User: What surface does this antibody Fv cover on its target, a bacterial DUF7660 domain-containing protein?

Target: MNDLDLYSSETSAVKSRHDFIEFLNNLLTDYQKTGKNWENQNLRDFLEALASYAADVDGYYQNLAKAGGEEIDADTASWRVFADMLRSATVYE

Starting design: VH: EVQLVESGGGLVQPGGSLRLSCAASGFTFSLYVMHWVRQAPGKGLEWVARIFVLFGITRYADSVKGRFTISADTSKNTAYLQMNSLRAEDTAVYYCARVERVGGRIIRALAYWGQGTLVTVSS VL: DIQMTQSPSSLSASVGDRVTITCRASQDNKYPALIYRAWYQQKPGKAPKLLIYWDSSLHSGVPSRFSGSGSGTDFTLTISSLQPEDFATYYCQQSYLTVFTFGQGTKVEIK

Here is the predicted structure of the unmutated complex.
């Protein structure tokens, strides 16, 4: 039903550098176990997607706020915002 | 294989509303960006909007911001363009279009186009 | 916003002529690695057809007489030997930070 919730649940609790390290380890494990299921499996494709998503991530936060969720400013750096970008770059176009 | 079919065009008065549909088939709809591009009679192409379907993330041309809304329904493999506060200058053939992946990489150009649907905004 | 200007707006040429169409973006973009540029052909009553992507890559099924190149804010489409089926309108397009912009078009007519 709400695919945004599936992708956001992993990152919404990422609030510190420690949380971010844990997130990165989980992302690496995901890549090692199921990376063939990522849309962006090699470094070039992942970096292109990361750049594109970074340009668009304010739209994700607008959708989140419309659904009654947290208000997040895409231009304010945070560990959660960085984690969102990395997770979404696995599939973003 | 890949098919895009627009519908919903017609005659509408200035200030009115109209909803266009783009029925998609032959690909995994949620993983692609859908675009709308329009062409006024005798004029060039104008990009209107895009949506990354999976996340619902949208971008709009300045000419339509605040008046048009692009959306998608993954259960129906259909993208929509809701057009409100229509003006005479919105008269155009509206195309939906999709990018292509070549070697797994998105080419960021519109390889697949529908046939277009005509919207006429006139009193 | 970025505007794309094509030169010329129209041209007349004979079969066998070499034709060059130039497109210029109104400004340099801060992140050039995120600029993607393409060319399209459109015949009356038809949807546009993709010819060139990534400045110079030929889309599948496009004849080798079509070529493209780009540098800075400028990029070009060249038809090395114009054929009867090439009389059409040509559009450039740029993608930058997920926003697409088309040029105004260049009509190529038979002399």

Expert: It covers a mostly helical face, where target Leu4, Tyr7, Tyr53 and Tyr60 lie alongside acidic residues such as Asp56, plus loops bearing target Glu39, Tyr92 and Glu93. Numbering runs sequentially along each chain. All structures and outcomes here are computed rather than measured.

User: What does heavy-chain Arg101Phe do?

Expert: It is predicted to diminish binding. The arginine only grazes target Glu39, Asn40 and Tyr92, but its charge may suit this acidic neighborhood. The variant cannot be placed reliably, so its contacts are unknown.

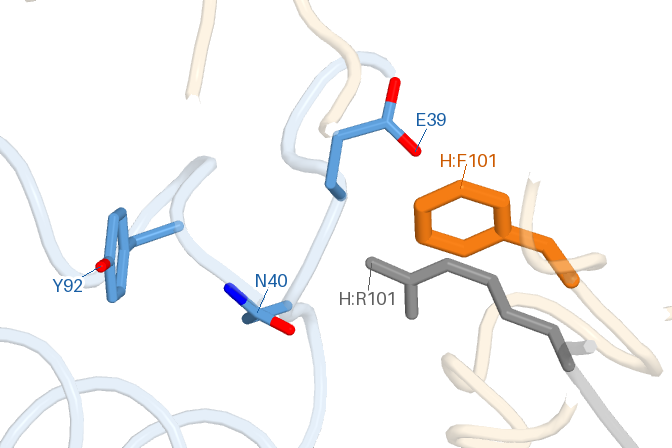
Heavy-chain Arg101Phe, with the old side chain gray, the new one orange, and target Glu39, Asn40 and Tyr92 blue. Throughout, dashed lines are the polar contacts of just the one model drawn; a bond that most other predictions lack is treated as absent in the text.

User: And heavy-chain Ile57Leu?

Expert: It comes out behind in the prediction. Isoleucine rests against target Tyr53, Asp56, Gly59 and Tyr60. No dependable structure emerges with leucine, but since both are hydrophobic, their different branching probably matters.

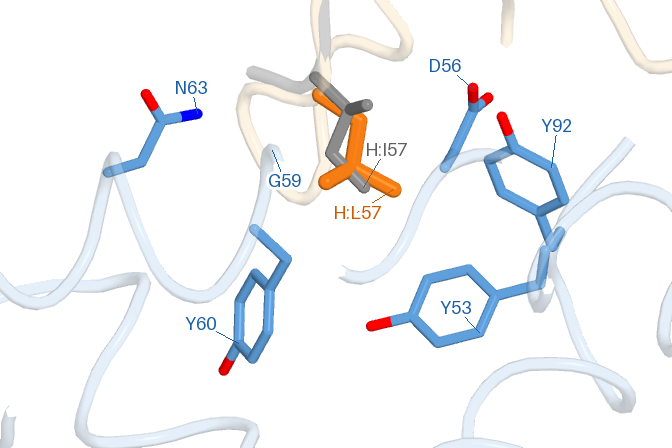
Heavy-chain Ile57Leu beside target Tyr53, Asp56, Gly59 and Tyr60.

User: What about heavy-chain Phe55Gln with heavy-chain Gly104Leu?

Expert: The pair underperforms in silico. The phenylalanine nestles among target Leu4, Tyr7, Tyr53, Ser88, Val91 and Tyr92, while the glycine skims target Asp45. Polar glutamine may suit that largely hydrophobic patch poorly, but the variant's placement is uncertain and neither substitution can be blamed alone.

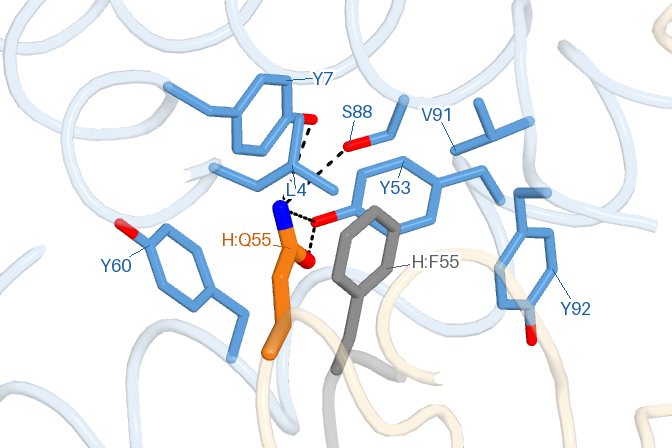
Heavy-chain Phe55Gln among target Leu4, Tyr7, Tyr53 and Tyr92.

User: How does heavy-chain Leu54Ile fare?

Expert: It is expected to hurt. Leucine lies against target Asp3, Tyr7 and Val91. Branching nearer the backbone could spoil that fit, though there is no trustworthy structure to confirm it.

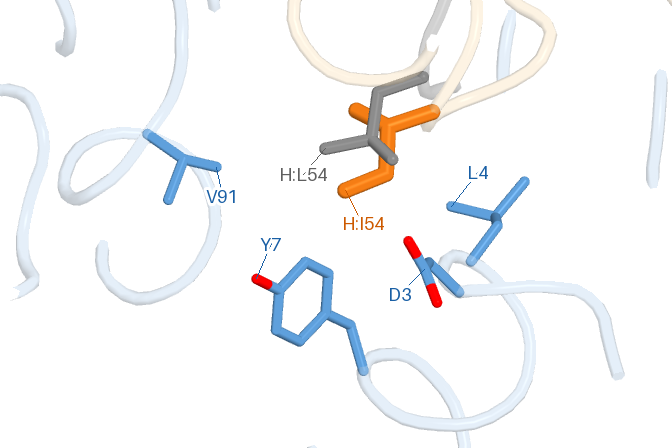
Heavy-chain Leu54Ile with target Asp3, Leu4, Tyr7 and Val91.

User: And light-chain Leu97Ile?

Expert: This variant is predicted to bind more weakly. Leucine leans on target Ala55, and where isoleucine would sit is unresolved, so the contacts offer little explanation.

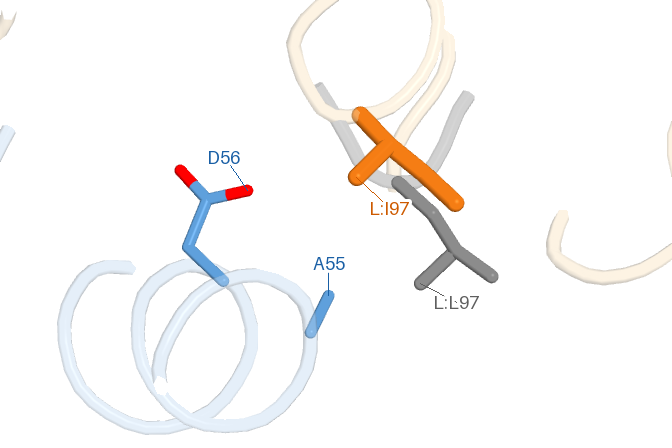
Light-chain Leu97Ile near target Ala55 and Asp56.

User: What happens with heavy-chain Ile106Asn?

Expert: It underperforms in silico. Isoleucine presses against target Glu93. Asparagine offers less nonpolar surface and may lose that packing, although the variant has no reliable model.

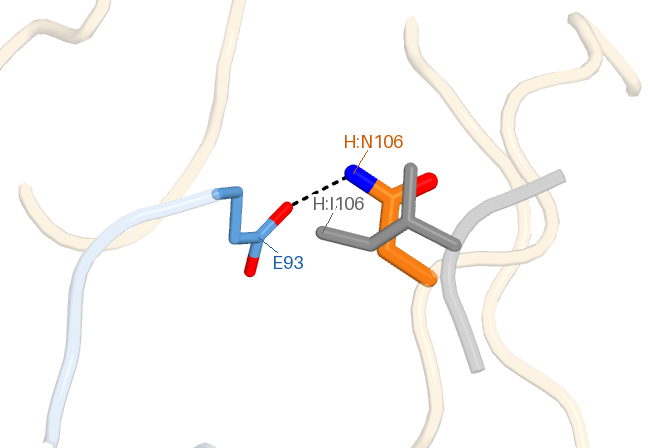
Heavy-chain Ile106Asn next to target Glu93.

User: How about heavy-chain Phe52Tyr plus heavy-chain Leu54Arg?

Expert: Together they are predicted to diminish binding. The phenylalanine covers target Val91, Tyr92 and Glu93, and the leucine meets target Asp3, Tyr7 and Val91. Added polarity may disturb this packing, but the new arrangement is unclear and the two effects cannot be separated.

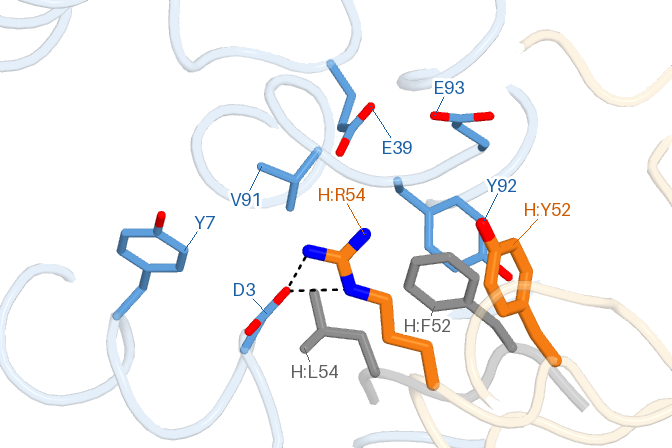
Heavy-chain Phe52Tyr and Leu54Arg with target Asp3, Tyr7, Val91, Tyr92 and Glu93.

User: What does heavy-chain Arg101Glu do?

Expert: It comes out behind in the prediction, leaving the starting design as the incumbent. Where arginine brushes target Glu39, Asn40 and Tyr92, a negative charge could be repelled. The variant has no convincing placement, but like phenylalanine here, it gives up a positive charge.

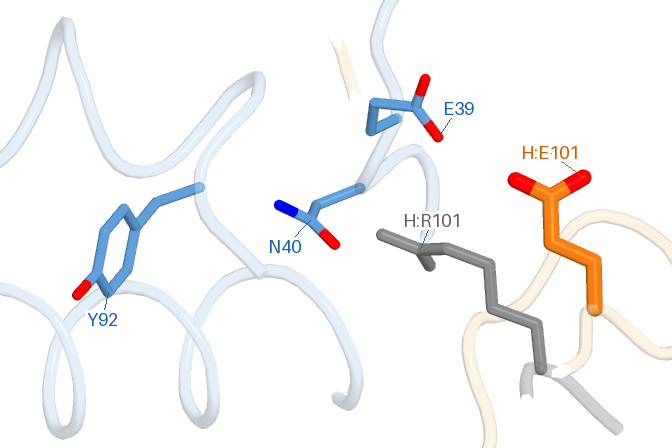
Heavy-chain Arg101Glu near target Glu39, Asn40 and Tyr92.

User: And heavy-chain Arg108Tyr with light-chain Leu97Phe?

Expert: This pair outperforms in silico and becomes the incumbent. The arginine's hydrogen bond to the target Glu93 backbone gives way to glancing tyrosine contacts with target Glu48, Ser52 and Glu93. The phenylalanine keeps leucine's contact with target Ala55 and reaches Ala51 too, while light-chain Thr98 loses its hold on target Ser52 and Asp56. Covering the alanines may outweigh those losses, but neither substitution is tested alone.

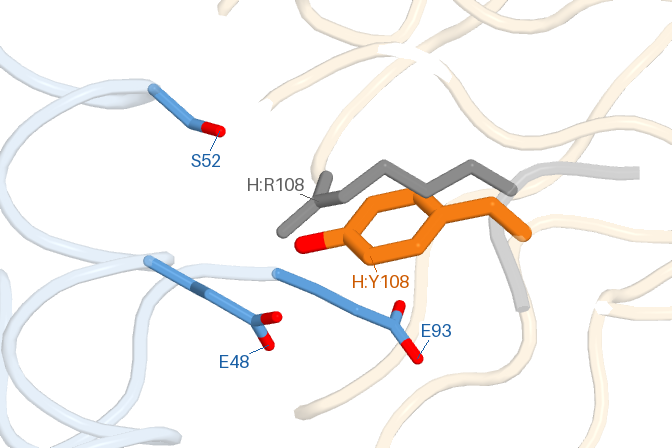
Heavy-chain Arg108Tyr with target Glu48, Ser52 and Glu93.

User: What about heavy-chain Tyr32Arg?

Expert: It is predicted to boost binding greatly and is carried forward. Tyrosine hardly reaches target Glu93, whereas arginine lies against it and forms salt bridges with both target Glu39 and Glu93. Pairing with these acids plausibly drives the gain. Salt bridges also appear from heavy-chain Arg59 to target Asp58 and from heavy-chain Arg101 to target Glu93, although heavy-chain Phe52 and Phe55 lose some packing.

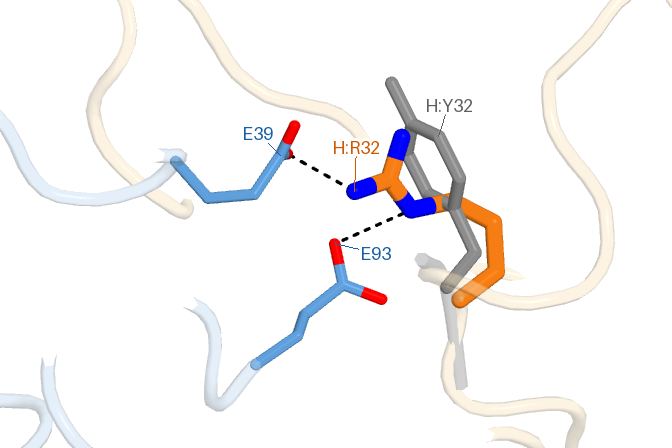
Heavy-chain Tyr32Arg with target Glu39 and Glu93.

User: How does heavy-chain Ile57Lys compare?

Expert: It is predicted to bind far more weakly than the incumbent. Isoleucine sits against target Asp56, Gly59 and Tyr60, and the lysine variant yields no credible arrangement. Together with the leucine result, this suggests that the site needs isoleucine's shape, despite the acid nearby.

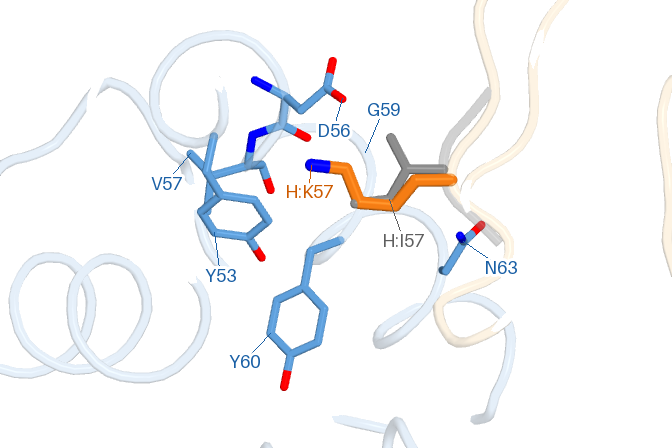
Heavy-chain Ile57Lys, overlaid on the incumbent's pose, with target Asp56, Gly59 and Tyr60.

User: And heavy-chain Phe55Leu?

Expert: Predicted binding is about unchanged, so the incumbent stays. Leucine retains the packing against target Leu4, Tyr7, Tyr53 and Tyr60, and its backbone still hydrogen-bonds to target Asn63. Contact with target Ser88 disappears, as does that between heavy-chain Leu54 and target Asp3. A hydrophobic side chain seems sufficient here, even without a ring.

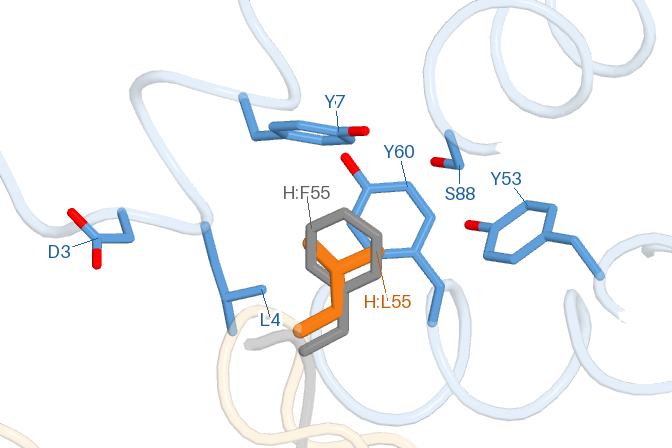
Heavy-chain Phe55Leu among target Leu4, Tyr7, Tyr53, Tyr60 and Ser88.

User: What happens with heavy-chain Arg101His?

Expert: It comes out far behind in the prediction. In the incumbent, this arginine forms salt bridges with target Glu39 and Glu93 and hydrogen-bonds to target Asn40 and the Glu39 backbone. Histidine merely brushes the glutamates, and among other shifts, heavy-chain Val33 loses its backbone hydrogen bond to target Glu93. Shorter and mostly neutral, histidine probably lacks the necessary reach and charge.

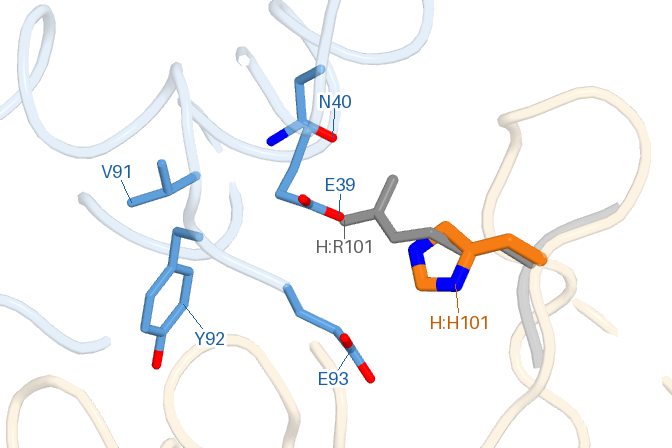
Heavy-chain Arg101His near target Glu39, Asn40 and Glu93.

User: How about heavy-chain Val33His?

Expert: It is expected to help, and this variant becomes the incumbent. Histidine keeps valine's packing and backbone hydrogen bond with target Glu93. It also rests against target Tyr92 and adds hydrogen bonds to that residue and the Glu93 backbone, so a polar ring seems well suited here. Elsewhere, light-chain Phe97 gains contact with target Ser52, heavy-chain Phe55 leaves target Ser88, and heavy-chain Arg101 loses its salt bridge to target Glu93.

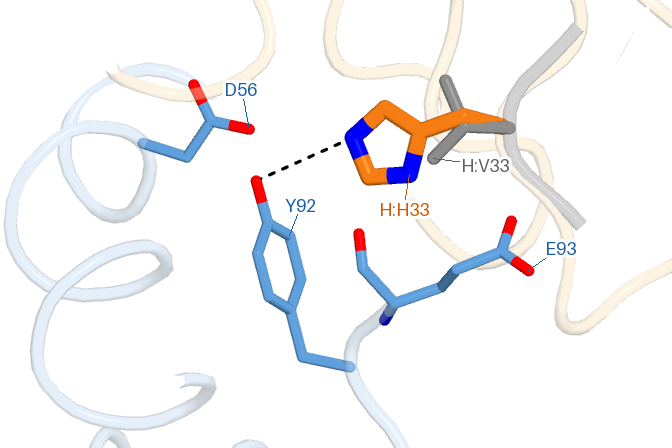
Heavy-chain Val33His with target Asp56, Tyr92 and Glu93.

User: And heavy-chain Arg32Tyr?

Expert: It underperforms in silico by a wide margin. Tyrosine still lies against target Glu93, but the salt bridges to target Glu39 and Glu93 vanish, and heavy-chain His33 loses its hydrogen bond to the Glu93 backbone. Packing alone apparently cannot replace the charge.

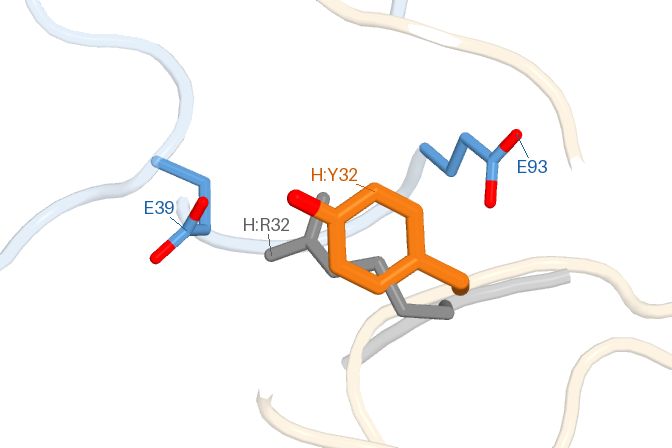
Heavy-chain Arg32Tyr beside target Glu39 and Glu93.

User: Which design is best overall?

Expert: The one carrying heavy-chain Tyr32Arg, Val33His and Arg108Tyr with light-chain Leu97Phe, which is predicted to bind far more tightly than the start.

Its sequence: VH: EVQLVESGGGLVQPGGSLRLSCAASGFTFSLRHMHWVRQAPGKGLEWVARIFVLFGITRYADSVKGRFTISADTSKNTAYLQMNSLRAEDTAVYYCARVERVGGRIIYALAYWGQGTLVTVSS VL: DIQMTQSPSSLSASVGDRVTITCRASQDNKYPALIYRAWYQQKPGKAPKLLIYWDSSLHSGVPSRFSGSGSGTDFTLTISSLQPEDFATYYCQQSYFTVFTFGQGTKVEIK

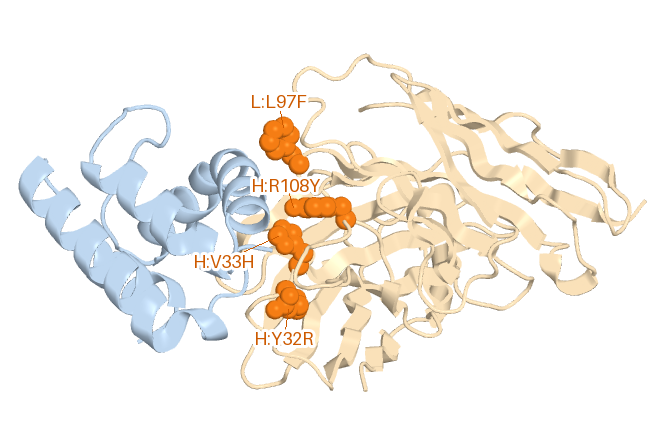
The whole complex, with the target pale blue, the binder pale orange, and side chains that differ from the start as orange spheres.

User: What does this target want from a binder?

Expert: The predictions favor long, positive side chains at its acidic loops: heavy-chain Arg32 pairing with target Glu39 and Glu93, and heavy-chain Arg101 engaging target Glu39 and Asn40. Nearby, they favor a hydrogen-bonding ring, heavy-chain His33, against target Tyr92, and nonpolar heavy-chain Ile106 against target Glu93.

On the helices, they favor hydrophobic packing from heavy-chain Leu54, Ile57 and either phenylalanine or leucine at position 55. Light-chain Phe97 and heavy-chain Tyr108 are supported only as a pair. Heavy-chain Arg50, Arg59 and Arg105 form modelled salt bridges with the helical acids, though no variant tests them.

The predictions argue against removing the positive charge at heavy-chain 32 or 101, and against putting polar residues at packing sites such as heavy-chain 57 and 106. Even swaps between leucine and isoleucine are disfavored at heavy-chain 54 and 57 and light-chain 97, which suggests that this surface needs the right shape as well as hydrophobicity.